# Editing a minibinder against bacterioferritin

The target is bacterioferritin from Enterobacterales.

Target sequence: MKGDDHIITHLNNLLSDELVAVNQYFLHSKIFNNWGLERLNKIEYQECVDELDHADLYAKRILFLEGMPTLRKFDPLNIKKNVEDILRADLSLEFHSIENLRKGIKYAGSIQDYVSRDIMIQILKDEEKHIDFLETELNLMIKVGMHNYIQSQLKK

Starting binder: DKYKEKILADLEDFKKKFFKAVDDFDEGAKKNFDEALDKTAKKLNEISQELEDAFDKVVAEVDAAN

Backbone model:
Amino acid sequence: MKGDDHIITHLNNLLSDELVAVNQYFLHSKIFNNWGLERLNKIEYQECVDELDHADLYAKRILFLEGMPTLRKFDPLNIKKNVEDILRADLSLEFHSIENLRKGIKYAGSIQDYVSRDIMIQILKDEEKHIDFLETELNLMIKVGMHNYIQSQLKK
Amino acid sequence: DKYKEKILADLEDFKKKFFKAVDDFDEGAKKNFDEALDKTAKKLNEISQELEDAFDKVVAEVDAAN
């Protein structure tokens, strides 16, 4: 089925966002694991896997619509070395993805591409859950201080 | 369409290389965590660039056929 050219552009932009997230969340999960922060490690690794699943969904939809998958140039990964910087970097990626998701959802609806819209809405729900987690942890960190937050995340 | 199979194969190759880098990281981290982290970050960037290039190659092949 031949799809609209602008929906293909939206899906490709989202595909690029997902692959950046895959790489970043993997490296951050390994940093959490090395620090003994097992809860953060498990959550971060699951987010990595989820972003890879999202990338698969976007690529398959682009191909179904007879579009061509393309990727943006990847910037070098900037590895963060403390818990707050990691969570803020992840939050920044999530807000970037939400902005692009909302644009794609609005456009898909305007051209009656309800299946592309539904795919993006399901992924938006996943990204909003991740944002809620990140904001909750950052707010807790502010309230109890970094030392107490890290102590609360150590596996016992 | 042959290009769809090629794109899906390129994505599967990326996944394979990604999980290989996961395994290599775990072995390297036993010796030196900071070195393993830096090396893996470079490897992931390389794998991602290879995927971009592979997709661009398929686009060029389809364009040349049309």

Every structure and outcome here comes from computational prediction, with nothing measured in an assay.

## 1. F18Q, D34Y, V62A

This mutant scores far below the starting design and has no reliable pose. Originally, binder F18 lies against target V22, F26 and C48, binder V62 meets target M68, and binder D34 only grazes target K81. Putting polar glutamine on a greasy patch is a plausible cause, but the edits cannot be separated.

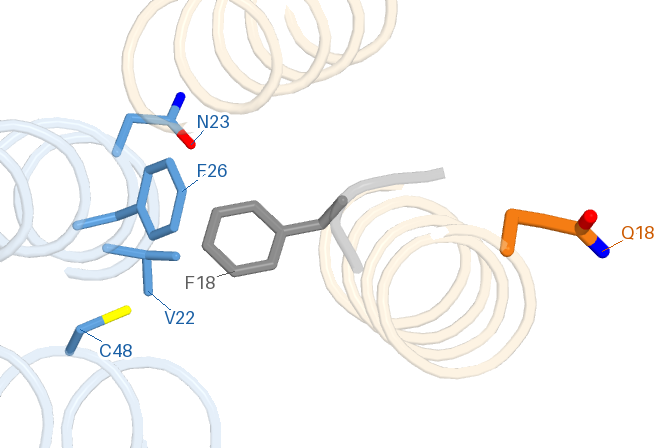
F18Q laid onto the earlier pose near target V22, N23, F26 and C48, with the old side chain gray, the new one orange and target residues blue. Dashes in these pictures mark polar contacts in a single prediction; some don't hold up in repeat predictions, and the text doesn't count them.

## 2. Y3L, L37A, E52N

The result falls far below the starting design, again without a dependable pose. All three original residues touch the target: Y3 at L63 and M68, L37 at L27 and I31, and E52 at L71. Each replacement is smaller, so lost packing may contribute.

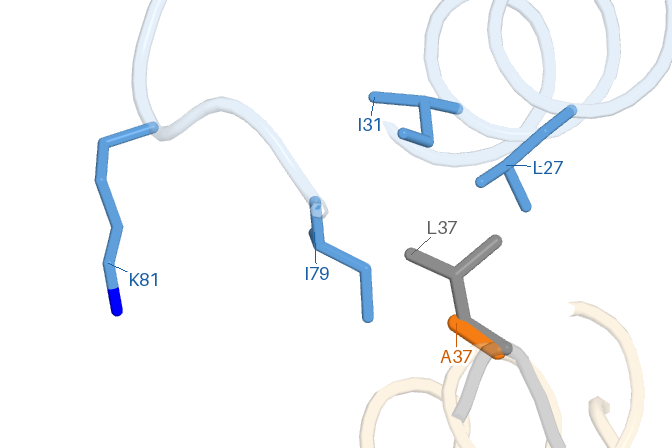
L37A beside target L27, I31, I79 and K81.

## 3. L37F, N45L, E52V

These edits score far below the starting design. Two alter the binder's contacts with target L27, I31 and L71, while N45L changes a residue that skims the target's F74–P76 loop. The model cannot place the mutant with confidence, so its contacts offer no explanation.

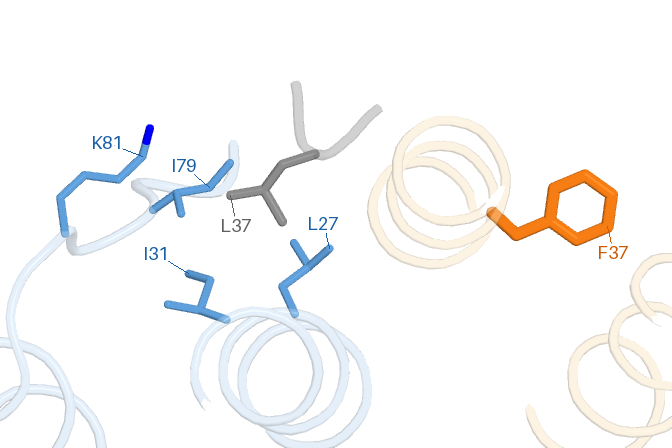
L37F laid onto the earlier pose near target L27, I31, I79 and K81.

## 4. F14Y, V22K, S48T

Scoring above the start, this mutant becomes the best design so far, and all three edits carry forward. Binder Y14 keeps target L19 but loses L52 in this model. Binder K22 retains target F26 and reaches Y45, although its charge sits near target K30. Binder T48, like serine, hydrogen-bonds to target N23 and rests on F74. Lysine's longer chain and threonine's extra methyl may improve packing, but neither is tested alone.

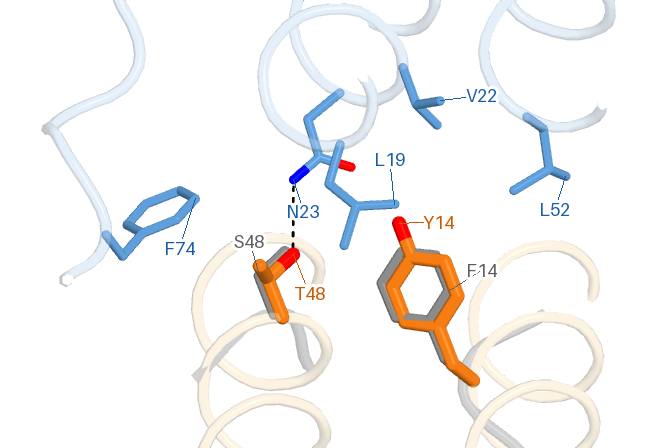
F14Y and S48T with target L19, V22, N23, L52 and F74.

## 5. F33H, L44A, T48V

The mutant lands far below the best design so far. Binder F33 covers target K30, I31 and N34, whereas histidine meets only N33 and N34. Binder A44 touches target F26 in place of leucine's N23 and L27. Valine at binder position 48 matches threonine's shape but lacks the hydroxyl, and the hydrogen bond to target N23 disappears. So does the salt bridge from binder D26 to target K30. Any of these losses could matter.

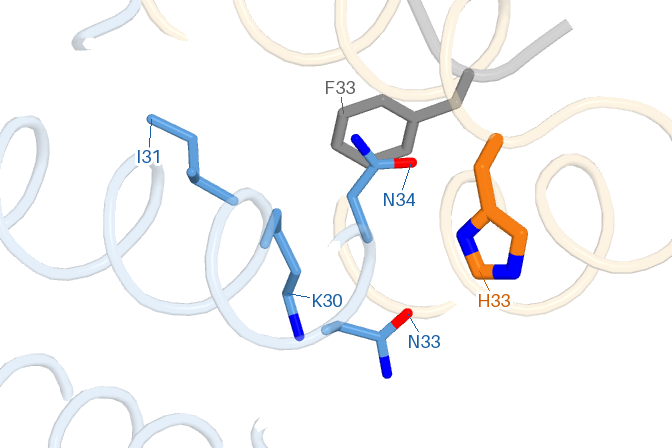
F33H near target K30, I31, N33 and N34.

## 6. L37F

On its own, L37F scores above the best design so far and is kept. Phenylalanine holds leucine's contacts with target L27 and I31 and adds I79, suggesting that the larger ring fills this hydrophobic patch better. The same edit appears in mutant 3, so that result probably reflects its companion edits or the earlier background.

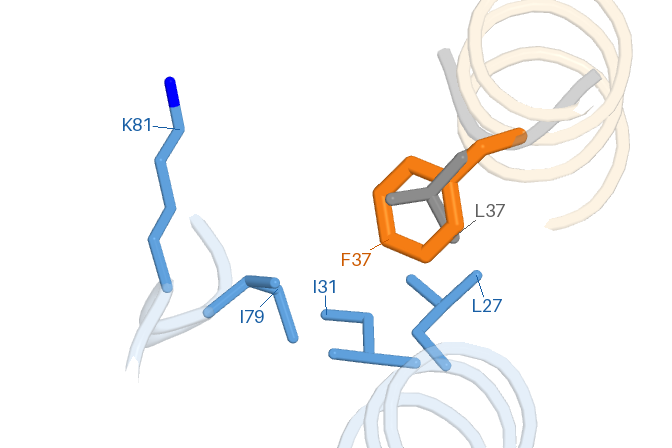
L37F among target L27, I31, I79 and K81.

## 7. T48A, F55P, V62A

This combination scores far below the best design so far, and the binder shifts position. Alanine at 48 stays on target F74 but cannot hydrogen-bond to N23 through its side chain. Binder F55 spans target P69, T70 and L71, while proline reaches only M68. Binder position 62 gives up a faint contact with target M68. Both lost contacts and proline's tendency to distort helices may contribute.

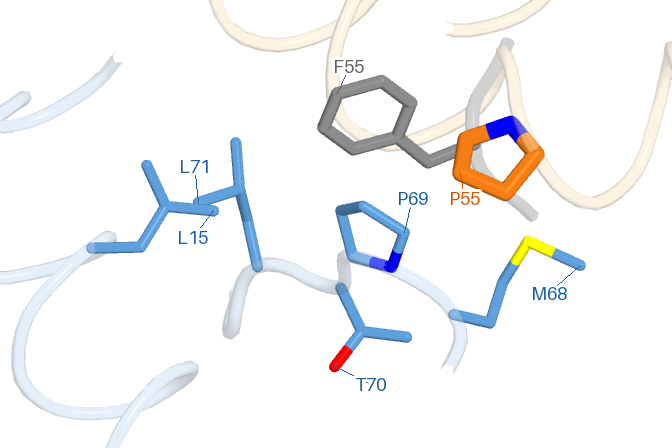
F55P near target L15, M68, P69, T70 and L71.

## 8. Y3F, L11F, F55Y

Here the mutant scores far below the best design so far. Without its hydroxyl, binder residue 3 only brushes target M68. Binder F11 presses on target A55 and D56, where leucine made little contact, and binder Y55 keeps target P69 and L71 but loses T70. The hydrogen bond from binder K4 to the backbone of target L63 also goes. Added bulk might unseat the first helix, though no edit is isolated.

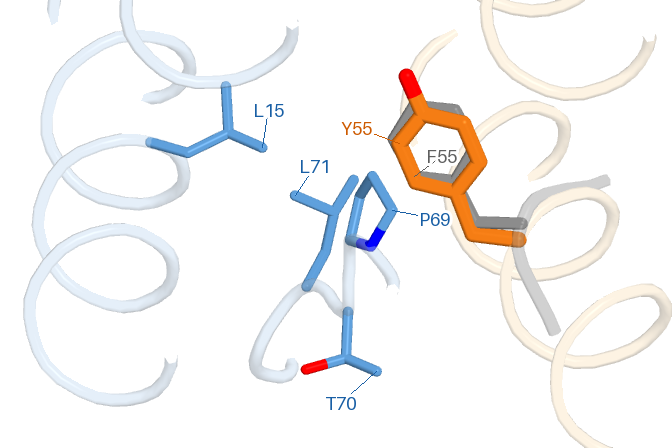
F55Y beside target L15, P69, T70 and L71.

## 9. Y3A, Y14Q, F33L

The outcome is far below the best design so far, with no trustworthy pose. Three binder rings vanish together: Y3 from target M68, Y14 from target L19 and L52, and F33 from target K30, I31 and N34. The smaller replacements probably cover too little of this extended surface.

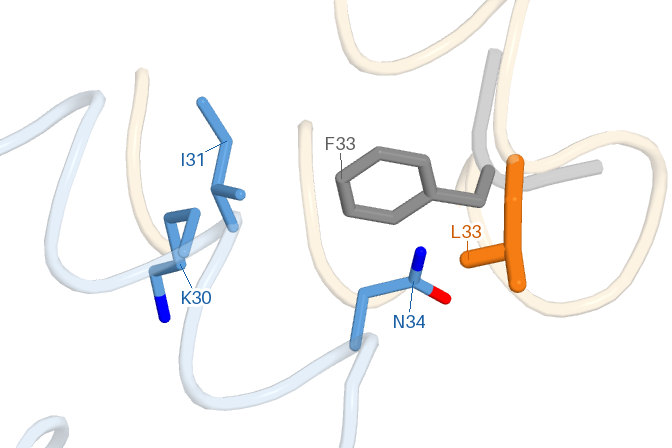
F33L near target K30, I31 and N34.

## 10. F55P

This single edit scores far below the best design so far. Proline trades the ring's contacts with target P69, T70 and L71 for M68, which binder V58 and V59 no longer touch. Proline lacks the backbone NH needed for helical hydrogen bonding, so it probably disturbs the second helix as well as removing packing. F55P alone could therefore account for mutant 7.

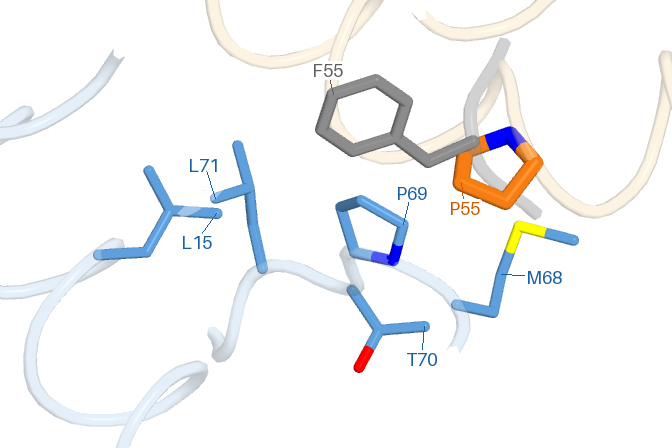
F55P with target L15, M68, P69, T70 and L71.

## 11. N45L, Q49N, E52A

These edits score above the best design so far and all carry forward. Binder positions 45 and 49 previously have no stable contact; now L45 lies on target F74, D75 and P76, and N49 meets target K73. Binder A52 keeps target L71 and adds K73, which also forms a salt bridge with binder D53.

Shorter side chains may let the target loop settle closer. Alanine also favors helices more than the asparagine or valine tried at 52, though those came with different edits.

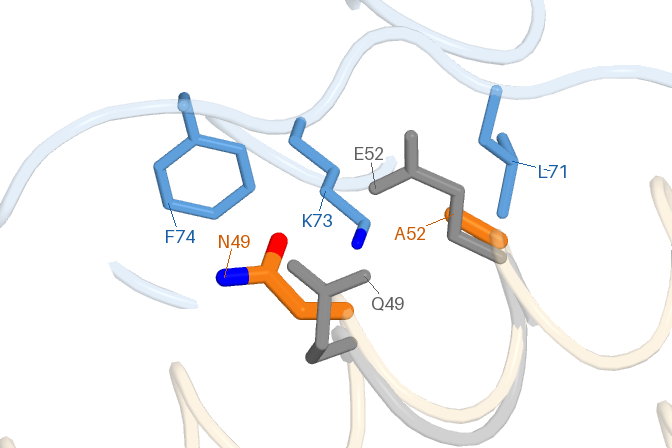
E52A and Q49N beside target L71, K73 and F74.

## 12. D53E, F55T, V58L

The mutant scores below the best design so far. Binder E53 keeps aspartate's charge yet loses the salt bridge to target K73, a reminder that geometry matters too. Binder T55 touches only target P69, giving up T70 and L71, and binder L58 makes less contact with target M68 than valine does. Thinner coverage of this loop is a likely explanation.

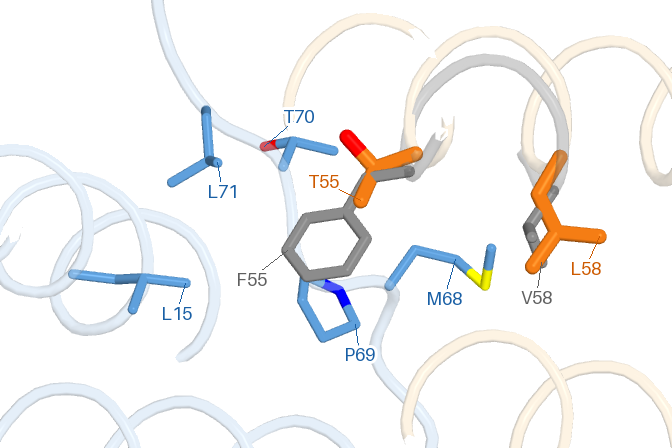
F55T and V58L near target L15, M68, P69, T70 and L71.

## 13. Y3G, L11I, L51K

This mutant drops far below the best design so far, and its pose moves. None of the new residues holds a steady contact. Binder Y3 had packed on target L63 and M68 and hydrogen-bonded to the G67 backbone, which glycine has no side chain to do. Binder L51 had a hydrophobic partner in target L71, a poor match for charged lysine. Binder L11 was only marginally engaged, so the other two edits are likelier causes.

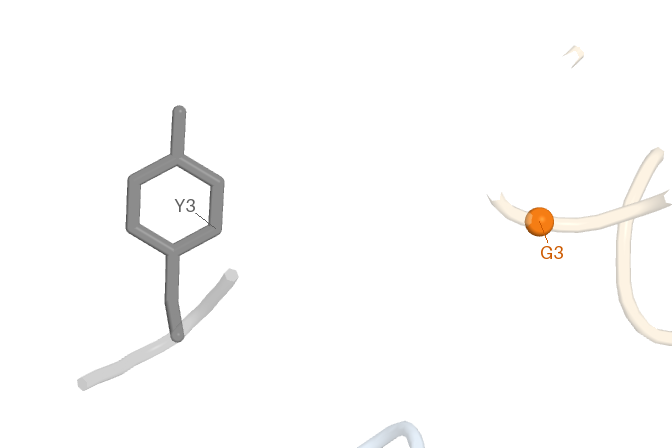
Y3G, with the old binder laid onto the new pose and no target residue close enough to draw.

## 14. I7M

I7M scores about level with the best design so far and is not kept. Methionine preserves isoleucine's contacts with target L63 and P69 and adds M68, where binder V62 also replaces V58 as a partner. This site seems to accept either hydrophobic side chain.

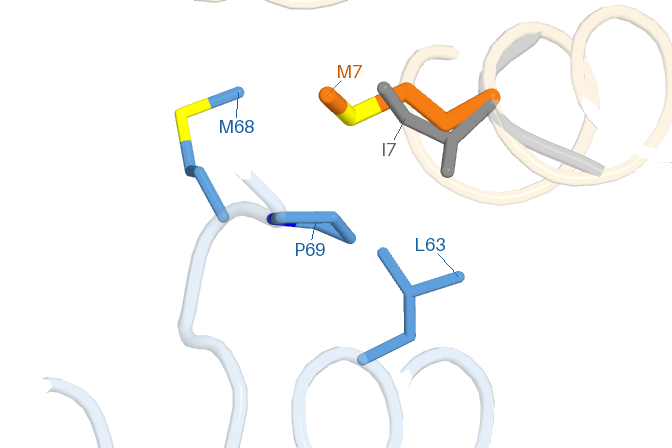
I7M beside target L63, M68 and P69.

## 15. F37M, L45Y, T48P

Together these score below the best design so far. Binder M37 and Y45 touch the same target residues as their predecessors. Binder P48 keeps target F74 but loses L19 and the hydrogen bond to N23, which bonds to the backbone of binder L44 instead. A mid-helix proline is the natural suspect, although the other edits may share responsibility.

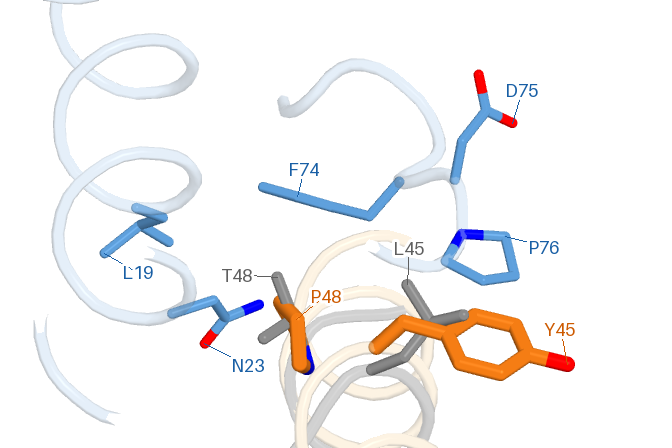
L45Y and T48P with target L19, N23, F74, D75 and P76.

## 16. L45N

Restoring asparagine scores about the same as the best design so far, so leucine stays. Binder N45 keeps target P76 but loses F74 and D75, while binder N49 gains a hydrogen bond to the target's F74 backbone. Leucine thus seems dispensable, pointing toward Q49N, E52A or both as the source of mutant 11's gain.

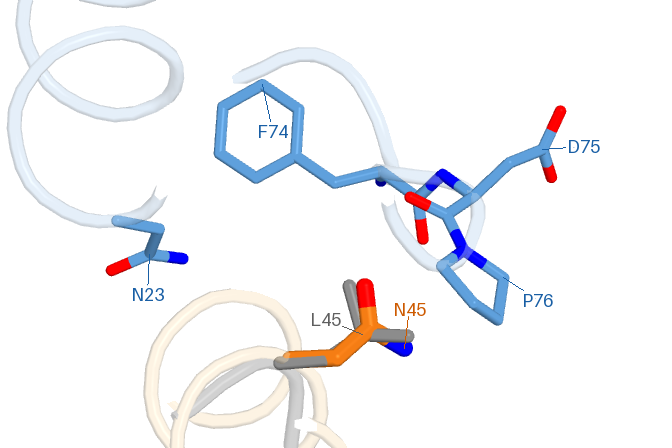
L45N near target N23, F74, D75 and P76.

## The final design

Mutant 11 is the overall best, scoring far above the start with a confidently predicted interface. It carries F14Y, V22K, L37F, N45L, S48T, Q49N and E52A.

Final binder: DKYKEKILADLEDYKKKFFKAKDDFDEGAKKNFDEAFDKTAKKLLEITNELADAFDKVVAEVDAAN

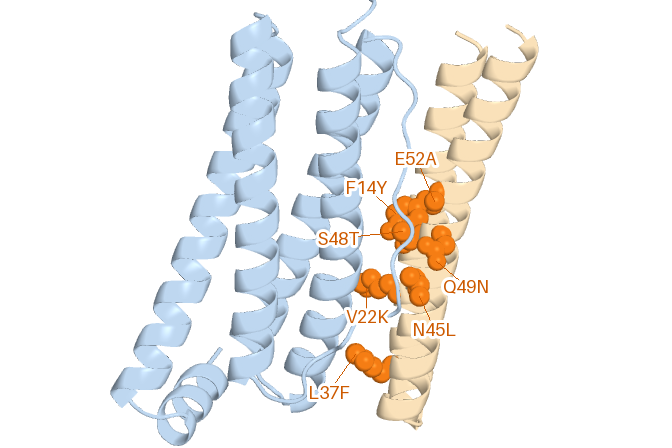
The final complex, with the target pale blue, the binder pale orange and side chains that differ from the start as orange spheres.

## What this target wants

The predictions favor two binder helices laying hydrophobic side chains across the target's helices and adjoining loop. The clearest single gain is phenylalanine at binder position 37, against target L27, I31 and I79. Combined edits also support binder rings at 3 (target L63 and M68), 14 (L19 and L52), 18 (V22, F26 and C48), 33 (K30 and I31) and 55 (P69 to L71), with leucines at 44 (F26 and L27) and 51 (L71).

Among polar contacts, the models favor a small hydroxyl side chain at binder position 48 for target N23. Binder K15, D26 and D53 form salt bridges with target D56, K30 and K73, respectively. Short side chains at binder positions 49 and 52 appear to suit the loop around target K73, while positions 7 and 45 tolerate some variation.

The predictions argue against proline within the second helix, most clearly at 55. Less certainly, they disfavor trimming the binder's rings, adding bulk at 11 or placing a charge at 51.